Replacing side chains in a nanobody against Schistosoma gelsolin

The target, gelsolin from Schistosoma, possibly one domain of it: MSFNIFHHQSQTLAGGCASGFNHVKPNEYRPRLLLFHSVDRKNMELIEVPFSRRSLDSTDVFILDMGTEAYQWNGRGCTKEEKFKASQFLQQLESDRNGRCKTEVTDEDGSEEHKKFISLLPDVAIEKKVEQKIGKKVIYRVSDESGKMEISLVCENALPKASLTENDVYLIDSGQSLFVYIGVKCSRREKLDALSHAHDYLQKTDHPFAPITVVSNNRKSKELDKLLE

The starting binder, a nanobody: EVQLVESGGGLVQTGDSLRLSCAASGSTKDIYAMAWFRQAPGKQRELVARVLRSGIALYADFAKVRFTISRDTAKQTVYLQMSSLRPEDTAVYYCAVTTPEGRYWGQGTQVTVSS

Modelled complex:
């Protein structure tokens, strides 16, 4: 998937955040099978798994993405939260593809819809070890210093504490969690819009369900403190 | 709550193999995943591999060729088979499980690989 949520105001960094709408991967024409895996009671992650019926598990929710068609499959024992998050993801796929993606939802219940879903997956042994994707560490600056809101890349592959100034808002992505750092001197508009920017950013990453923690002078995070260099 | 007991660490030579084991006990019916992490001196703890409830195993790039994770669901035990060990694999290896309440950690087992 290529994503480019900061077209205008970050054009010196135009490739750094989102290059093309593909997309690091979503508009490639290969089918993919996605697992919605729970991290805890409230949080989950999205994992691409081997394209095979043998990847399916009754306790989880899966999405089969064929490009112009996408299917949600609810395992018999999945949770309501998993179903809900998966349906939000399907809506986002349709929206990102300008309505050119037909979506369907089915349950593991022996229905014709269930059988159709299964028939789209080969029944082959899972032989290849799956690589755990490690999200990149990045810091973005959110600032209206120029007179309009701009979001620009500050750092990749590291989280240096010195990159954070008190005048702005920063989006600090550890690859697993997003922190919204609100500088004590940031503008009111930057402060008010910070969470919206955080959500918009995450939707365009490979970890759209990462937890968001707001950090400020009055609201500190031990987790962030351990991550900053 | 989940308790984790690790075993199998030790001192070995370059090229050797080791098998780490970790048994989970307590409230184990809702384990979402079991994993191995490692922490070398002066470095941050990093994922080695994890195995999901479905049996799908995910590996860090450095572990993909030489290490194999597996799970015995009946015993709620996770294993890490390490082969072709190198000095840079020297670390404390930690077992972890993911549950609805969050992640639980073992106390770690030392693996030392000498030249």
């Amino acid at each position: 998937m290529s994503f480019n949520i900061f077209h205008h105001q970050s054009q010196t960094l135009a490739g750094g955040c989102a290059s093309g709408f593909n997309h690091v991967k979503p508009n490639e024409y290969r089918p993919r099978l996605l697992l919605f895996h729970s991290v805890d009671r409230k949080n989950m992650e999205l994992i691409e798994v081997p394209f095979s019926r043998r990847s399916l598990d009754s306790t989880d929710v899966f999405i089969l993405d064929m490009g112009t068609e996408a299917y949600q499959w609810n395992g018999r024992g999945c949770t309501k939260e998993e179903k809900f998050k998966a349906s939000q993801f399907l809506q986002q796929l349709e929206s990102d593809r300008n309505g050119r993606c037909k979506t369907e939802v089915t349950d593991e219940d022996g229905s014709e819809e269930h059988k159709k879903f299964i028939s789209l997956l080969p029944d082959v042994a899972i032989e290849k070890k799956v690589e755990q994707k490690i999200g990149k560490k990045v810091i973005y600056r959110v600032s209206d210093e120029s007179g309009k809101m701009e979001i620009s890349l500050v750092c990749e592959n590291a989280l240096p504490k010195a990159s954070l100034t008190e005048n702005d808002v920063y989006l600090i992505d550890s690859g697993q969690s997003l922190f919204v750092y609100i500088g004590v001197k940031c503008s009111r508009r930057e402060k008010l819009d910070a969470l919206s920017h955080a959500h918009d950013y995450l939707q365009k990453t490979d970890h759209p369900f990462a937890p968001i923690t707001v950090v400020s002078n009055n609201r500190k995070s031990k987790e962030l403190d351990k991550l900053l260099e | 709550e989940v308790q984790l007991v690790e075993s199998g660490g030790g001192l070995v030579q370059t090229g050797d193999s080791l098998r780490l084991s970790c048994a989970a006990s307590g409230s184990t019916k809702d384990i979402y995943a079991m994993a191995w992490f490692r922490q070398a001196p002066g470095k941050q703890r990093e994922l080695v591999a994890r195995v999901l409830r479905s049996g799908i195993a995910l590996y860090a790039d450095f572990a993909k060729v030489r290490f194999t994770i597996s799970r015995d669901t009946a015993k709620q035990t996770v294993y890490l088979q390490m082969s072709s060990l190198r000095p840079e694999d020297t670390a404390v290896y930690y077992c972890a499980v993911t549950t609805p309440e969050g992640r639980y950690w073992g106390q770690g087992t030392q693996v030392t690989v000498s030249s």

Numbering runs sequentially along each chain, not by an antibody scheme. The gelsolin site includes strands bearing Leu35, His37, Val39, Glu45 and Ile47, an acidic loop around Asp57, and a loop running from Lys128 to Gln132. The nanobody meets it with its binding loops, CDR1, CDR2 and CDR3, and part of its framework. Every structure and outcome here is computed, and none is measured. Each replacement is made in the working design, the best so far, and compared with it.

Problem: What does Pro100→Asp do in the binder's CDR3?

Solution: Predicted affinity decreases sharply. Proline rests against target Arg41, and their backbones share a hydrogen bond. Aspartate could in principle pair with that arginine, but this design yields no reliable binding geometry. Proline's rigidity may help shape the loop.

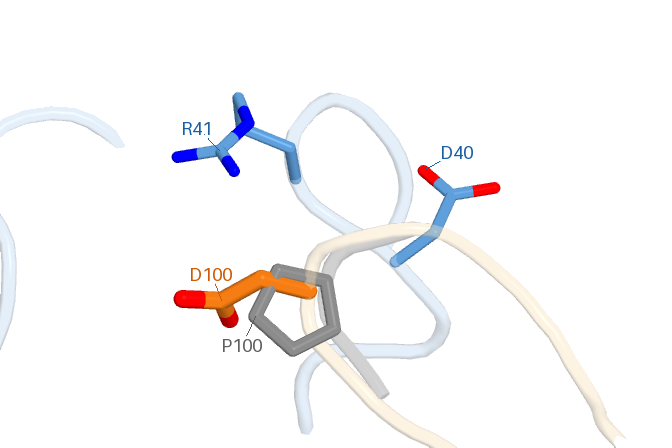
Pro100→Asp laid onto the earlier pose near target Asp40 and Arg41, with the old side chain gray, the new one orange and target residues blue. In every panel, a dashed line is a polar contact in that particular model; some don't hold up in repeat predictions, and the text doesn't count them.

Problem: How does Tyr32→Lys fare in CDR1?

Solution: Predicted affinity increases greatly, and this becomes the working design. Tyrosine lies against target Ser38, Val39 and Asp40. With lysine the binder shifts, and the new side chain rests on target His37, hydrogen-bonds to the Thr59 backbone and forms salt bridges with Asp60 and Glu82. Placing a positive charge between these carboxylates probably drives the gain, although contacts also change elsewhere: binder Arg50, for example, now touches target Ile47.

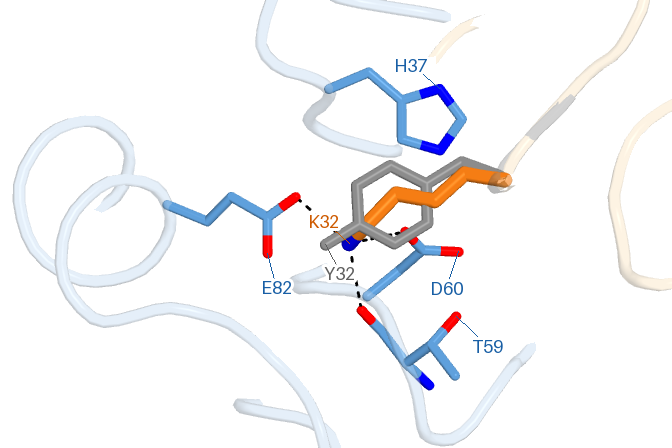
Tyr32→Lys, with the old binder laid onto the new pose, beside target His37, Thr59, Asp60 and Glu82.

Problem: What follows from Arg53→Ser in CDR2?

Solution: The calculation strongly disfavors it. Arginine lies against target Asp57 and Thr59 and forms a salt bridge with Asp57. Serine still touches that aspartate but is short and neutral, so the missing charge pair is a likely cost.

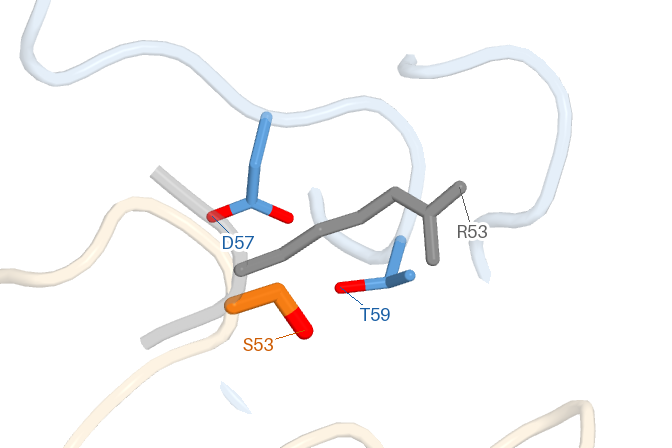
Arg53→Ser beside target Asp57 and Thr59.

Problem: Also in CDR2, what is the effect of Arg50→His?

Solution: There is a large decrease in predicted affinity. Arginine links separate parts of the target, pairing with Glu45, leaning on Ile47 and hydrogen-bonding to Gln132. Histidine is shorter and mostly uncharged, so it probably cannot do the same, and the binder's placement becomes uncertain.

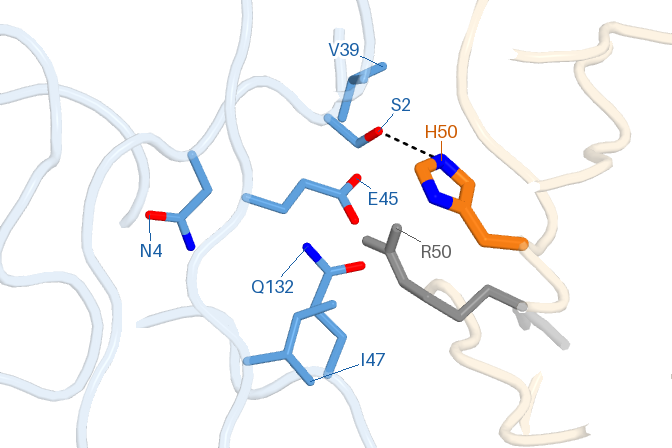
Arg50→His with target residues including Glu45, Ile47 and Gln132.

Problem: What happens with Leu52→Ile, an exchange of isomers in CDR2?

Solution: Predicted affinity decreases steeply. Leucine sits against target Leu35, whereas isoleucine only grazes Leu35 and His37. Both are hydrophobic, which suggests that shape matters here: isoleucine branches closer to the backbone and may fit the strand less well.

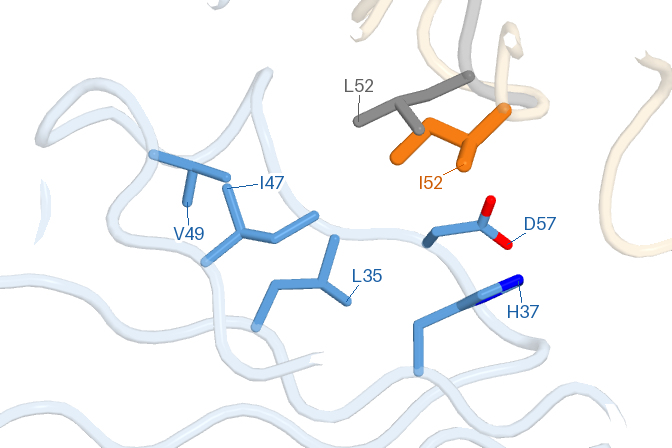
Leu52→Ile with target residues including Leu35 and His37.

Problem: How does the binder respond to Arg50→Leu?

Solution: This design is heavily disfavored by the calculation. Leucine scarcely reaches target Glu45, arginine's contacts with target Ile47 and Gln132 disappear, and the binder moves. As with histidine, the result points to a need for length and positive charge.

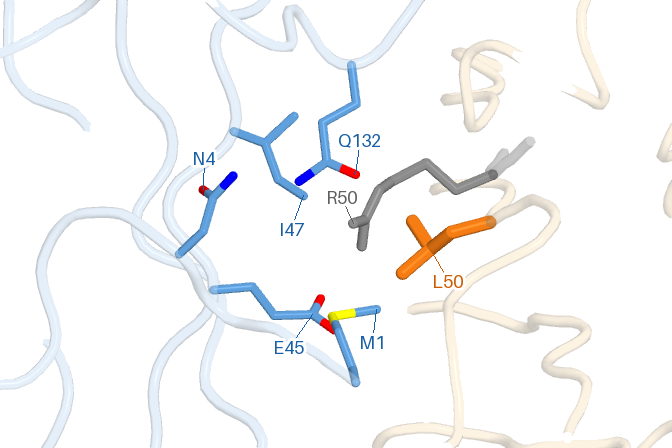
Arg50→Leu near target Glu45, Ile47 and Gln132.

Problem: What does Thr98→Phe do in CDR3?

Solution: Predicted affinity decreases. Threonine touches target His37, while the larger ring settles on Val39 instead. Binder Arg103 loses its backbone hydrogen bond to that same valine, so the added bulk may disturb how CDR3 meets the strand.

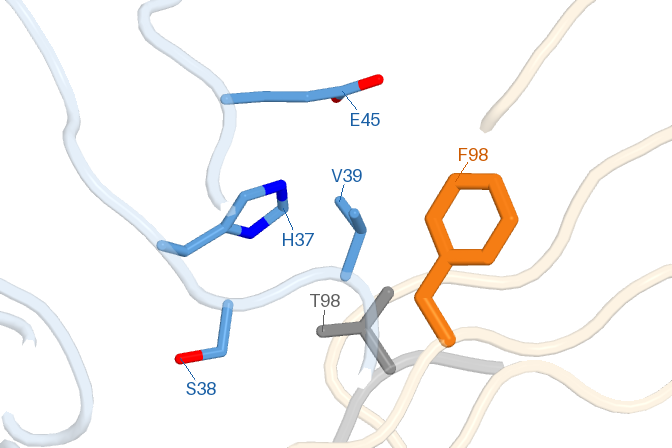
Thr98→Phe beside target His37, Ser38, Val39 and Glu45.

Problem: What comes of Tyr59→Gly in CDR2?

Solution: The calculation disfavors it by a wide margin. Tyrosine lies along target Lys129 while its backbone hydrogen-bonds to those of Val130 and Gln132. Glycine keeps only a faint contact with Gln132. Its backbone could form the same bonds, so the tyrosine side chain probably helps hold this segment in position.

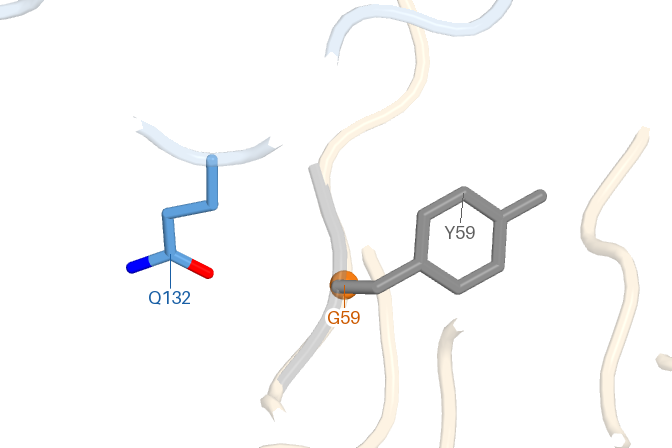
Tyr59→Gly, with the old binder laid onto the new pose, beside target Gln132.

Problem: How does Tyr59→Arg compare with the working design?

Solution: Predicted affinity decreases greatly, and no dependable arrangement of the complex emerges. Repulsion from target Lys129 is plausible, but there are no trustworthy new contacts to confirm it.

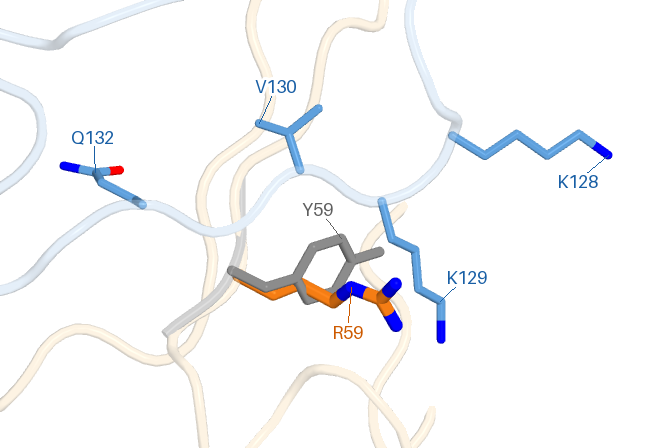
Tyr59→Arg laid onto the earlier pose near target Lys128, Lys129, Val130 and Gln132.

Problem: What is the result of Tyr59→Ile?

Solution: It is strongly disfavored by the calculation. Isoleucine keeps the contact with target Lys129 and the backbone bond to Val130, but the bond to Gln132 is lost and the binder shifts. Hydrophobicity alone seems a poor substitute for tyrosine's broad, flat ring.

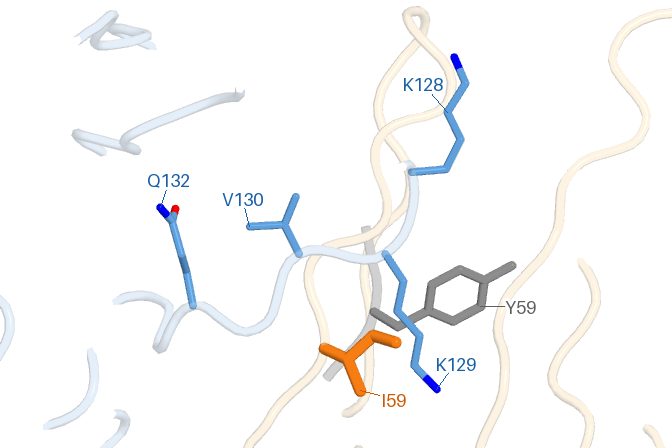
Tyr59→Ile beside target Lys128, Lys129, Val130 and Gln132.

Problem: What happens with Arg53→Lys in CDR2?

Solution: Predicted affinity decreases sharply. Lysine keeps the positive charge and touches target Thr59, yet makes no salt bridge to Asp57. Taken with the serine design, this suggests that the pairing depends on arginine's reach and forked guanidinium group.

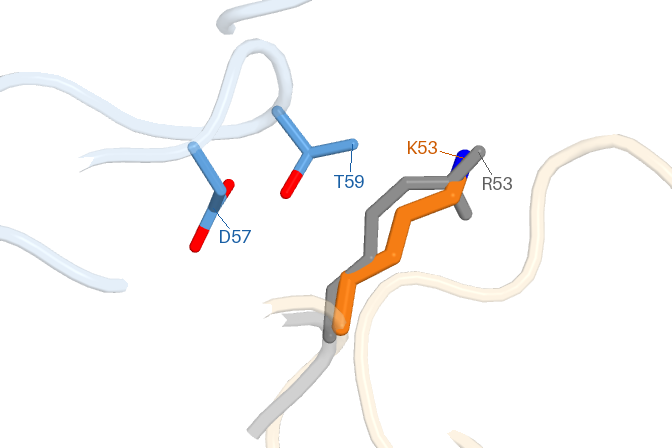
Arg53→Lys beside target Asp57 and Thr59.

Problem: How does Tyr59→His fare?

Solution: The calculation heavily disfavors it. The smaller ring still meets target Lys129, but the binder moves and this residue's backbone bonds to target Val130 and Gln132 vanish. Being aromatic is apparently not enough.

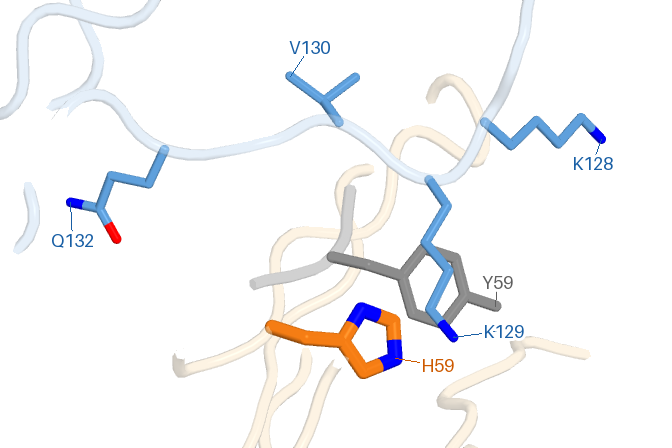
Tyr59→His beside target Lys128, Lys129, Val130 and Gln132.

Problem: What does Arg103→Gly do in CDR3?

Solution: It brings a large decrease in predicted affinity. Arginine forms a salt bridge with target Glu45 and a backbone hydrogen bond with Val39. Glycine makes neither and only brushes Val39 and Asp40. Lost charge and a looser loop may both contribute.

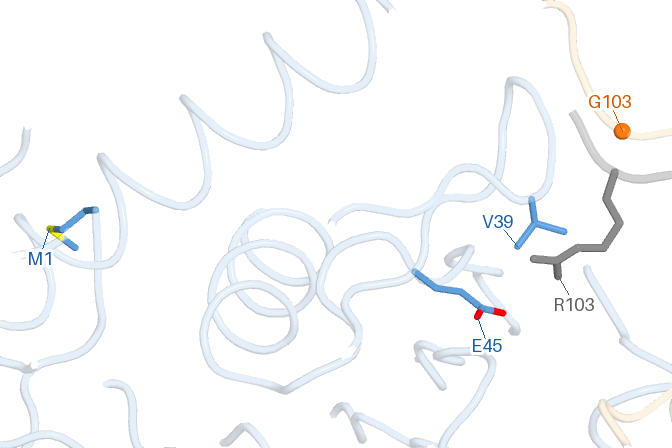
Arg103→Gly near target Met1, Val39 and Glu45.

Problem: What follows from Tyr59→Lys in CDR2?

Solution: Predicted affinity decreases steeply. As with arginine here, the binder cannot be placed with confidence. Neutral replacements also fare badly, so losing tyrosine's fit against the target loop is a likelier common cause than charge alone.

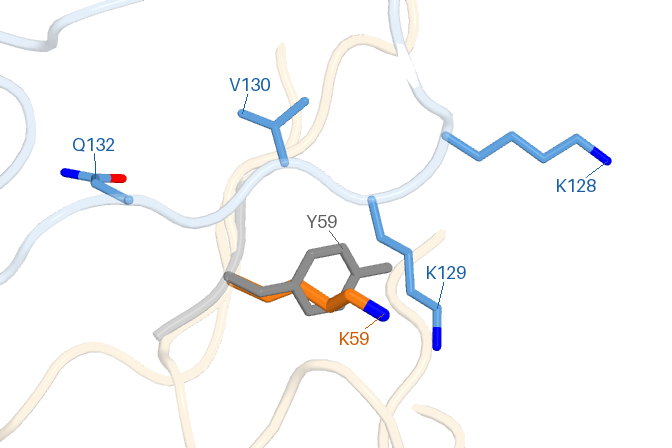
Tyr59→Lys laid onto the earlier pose near target Lys128, Lys129, Val130 and Gln132.

Problem: How does the binder respond to Arg103→Ile?

Solution: This design is strongly disfavored by the calculation. Isoleucine rests against target Val39 and Asp40 more fully than glycine does, but it too lacks the Glu45 salt bridge and the Val39 backbone bond. Nonpolar contact does not appear to compensate for them.

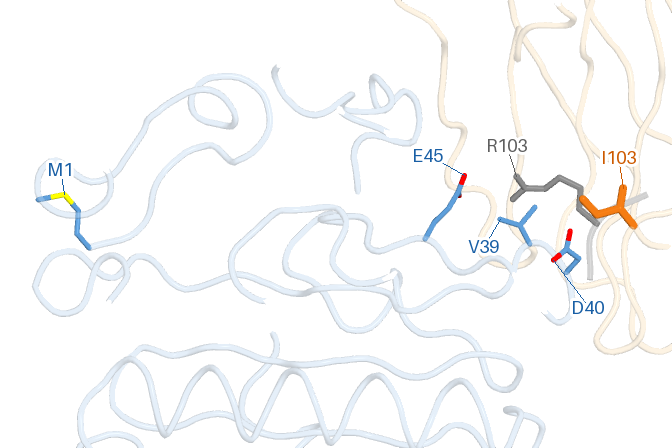
Arg103→Ile near target Met1, Val39, Asp40 and Glu45.

Problem: What is the effect of Leu52→His in CDR2?

Solution: Predicted affinity decreases, though less than with isoleucine. Histidine touches target His37 in place of Leu35. Both replacements give up close contact with Leu35, which supports the idea that leucine's fit there matters.

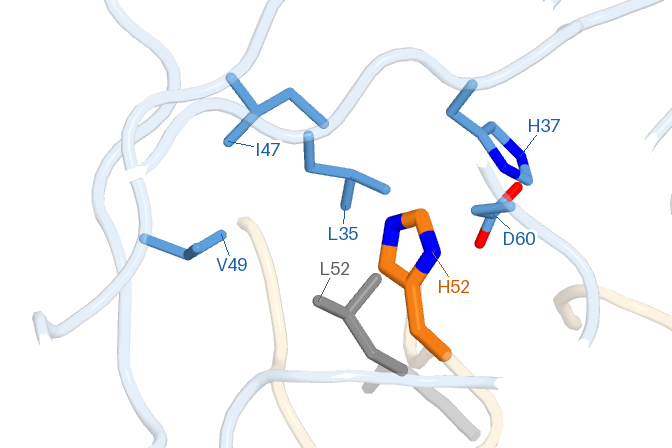
Leu52→His with target residues including Leu35 and His37.

Problem: What comes of Ser54→Val in CDR2?

Solution: Predicted affinity increases, and the replacement joins Lys32 in the working design. Serine only skims target Arg54, Ser55 and Asp57, whereas valine sits against Asp57, probably filling the space better. A backbone hydrogen bond between binder Arg45 and target Gln176 is lost, as in many disfavored designs, so that loss alone is unlikely to explain their results.

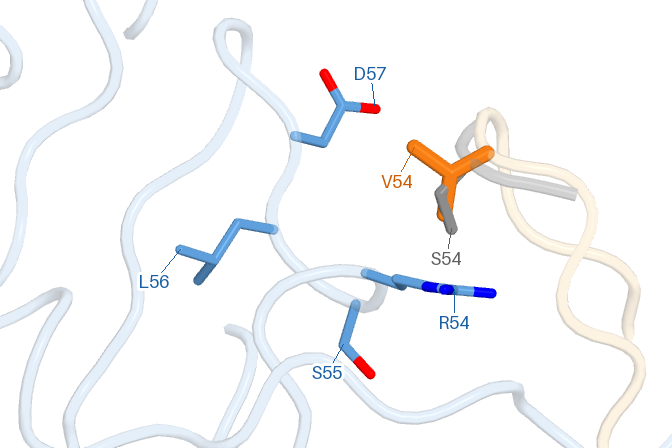
Ser54→Val beside target Arg54, Ser55, Leu56 and Asp57.

The best design overall carries Tyr32→Lys and Ser54→Val. The calculation strongly favors it over the start and models its interface with confidence.

Its sequence is: EVQLVESGGGLVQTGDSLRLSCAASGSTKDIKAMAWFRQAPGKQRELVARVLRVGIALYADFAKVRFTISRDTAKQTVYLQMSSLRPEDTAVYYCAVTTPEGRYWGQGTQVTVSS

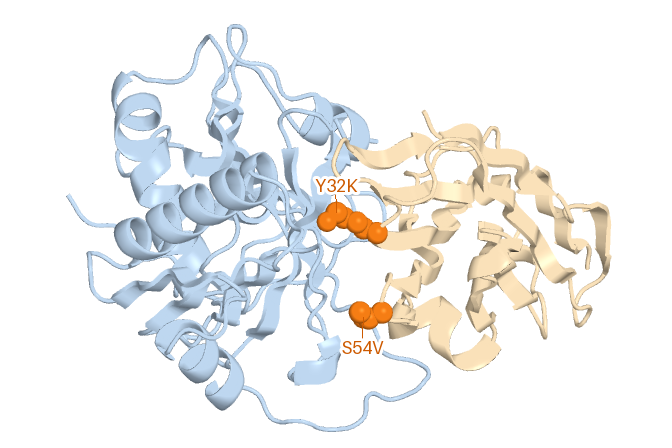
The final complex, with the target pale blue, the binder pale orange and the side chains changed by Tyr32→Lys and Ser54→Val as orange spheres.

Against this target, the predictions favor well-placed positive charges facing the acidic residues: binder Lys32 at target Asp60 and Glu82, binder Arg53 at target Asp57, and binder Arg50 and Arg103 at target Glu45. Geometry appears to count alongside charge, since even lysine is disfavored at position 53.

They also favor particular shapes. Binder Tyr59 lies on target Lys129 and pairs its backbone with that loop, binder Leu52 fits target Leu35, and binder Val54 adds contact with target Asp57. In CDR3, the small Thr98 and rigid Pro100 are preferred to the single alternative tried for each. The predictions argue against removing the interface arginines, exchanging Tyr59 for smaller or positively charged residues, altering the shape at position 52, or putting a bulky ring at position 98.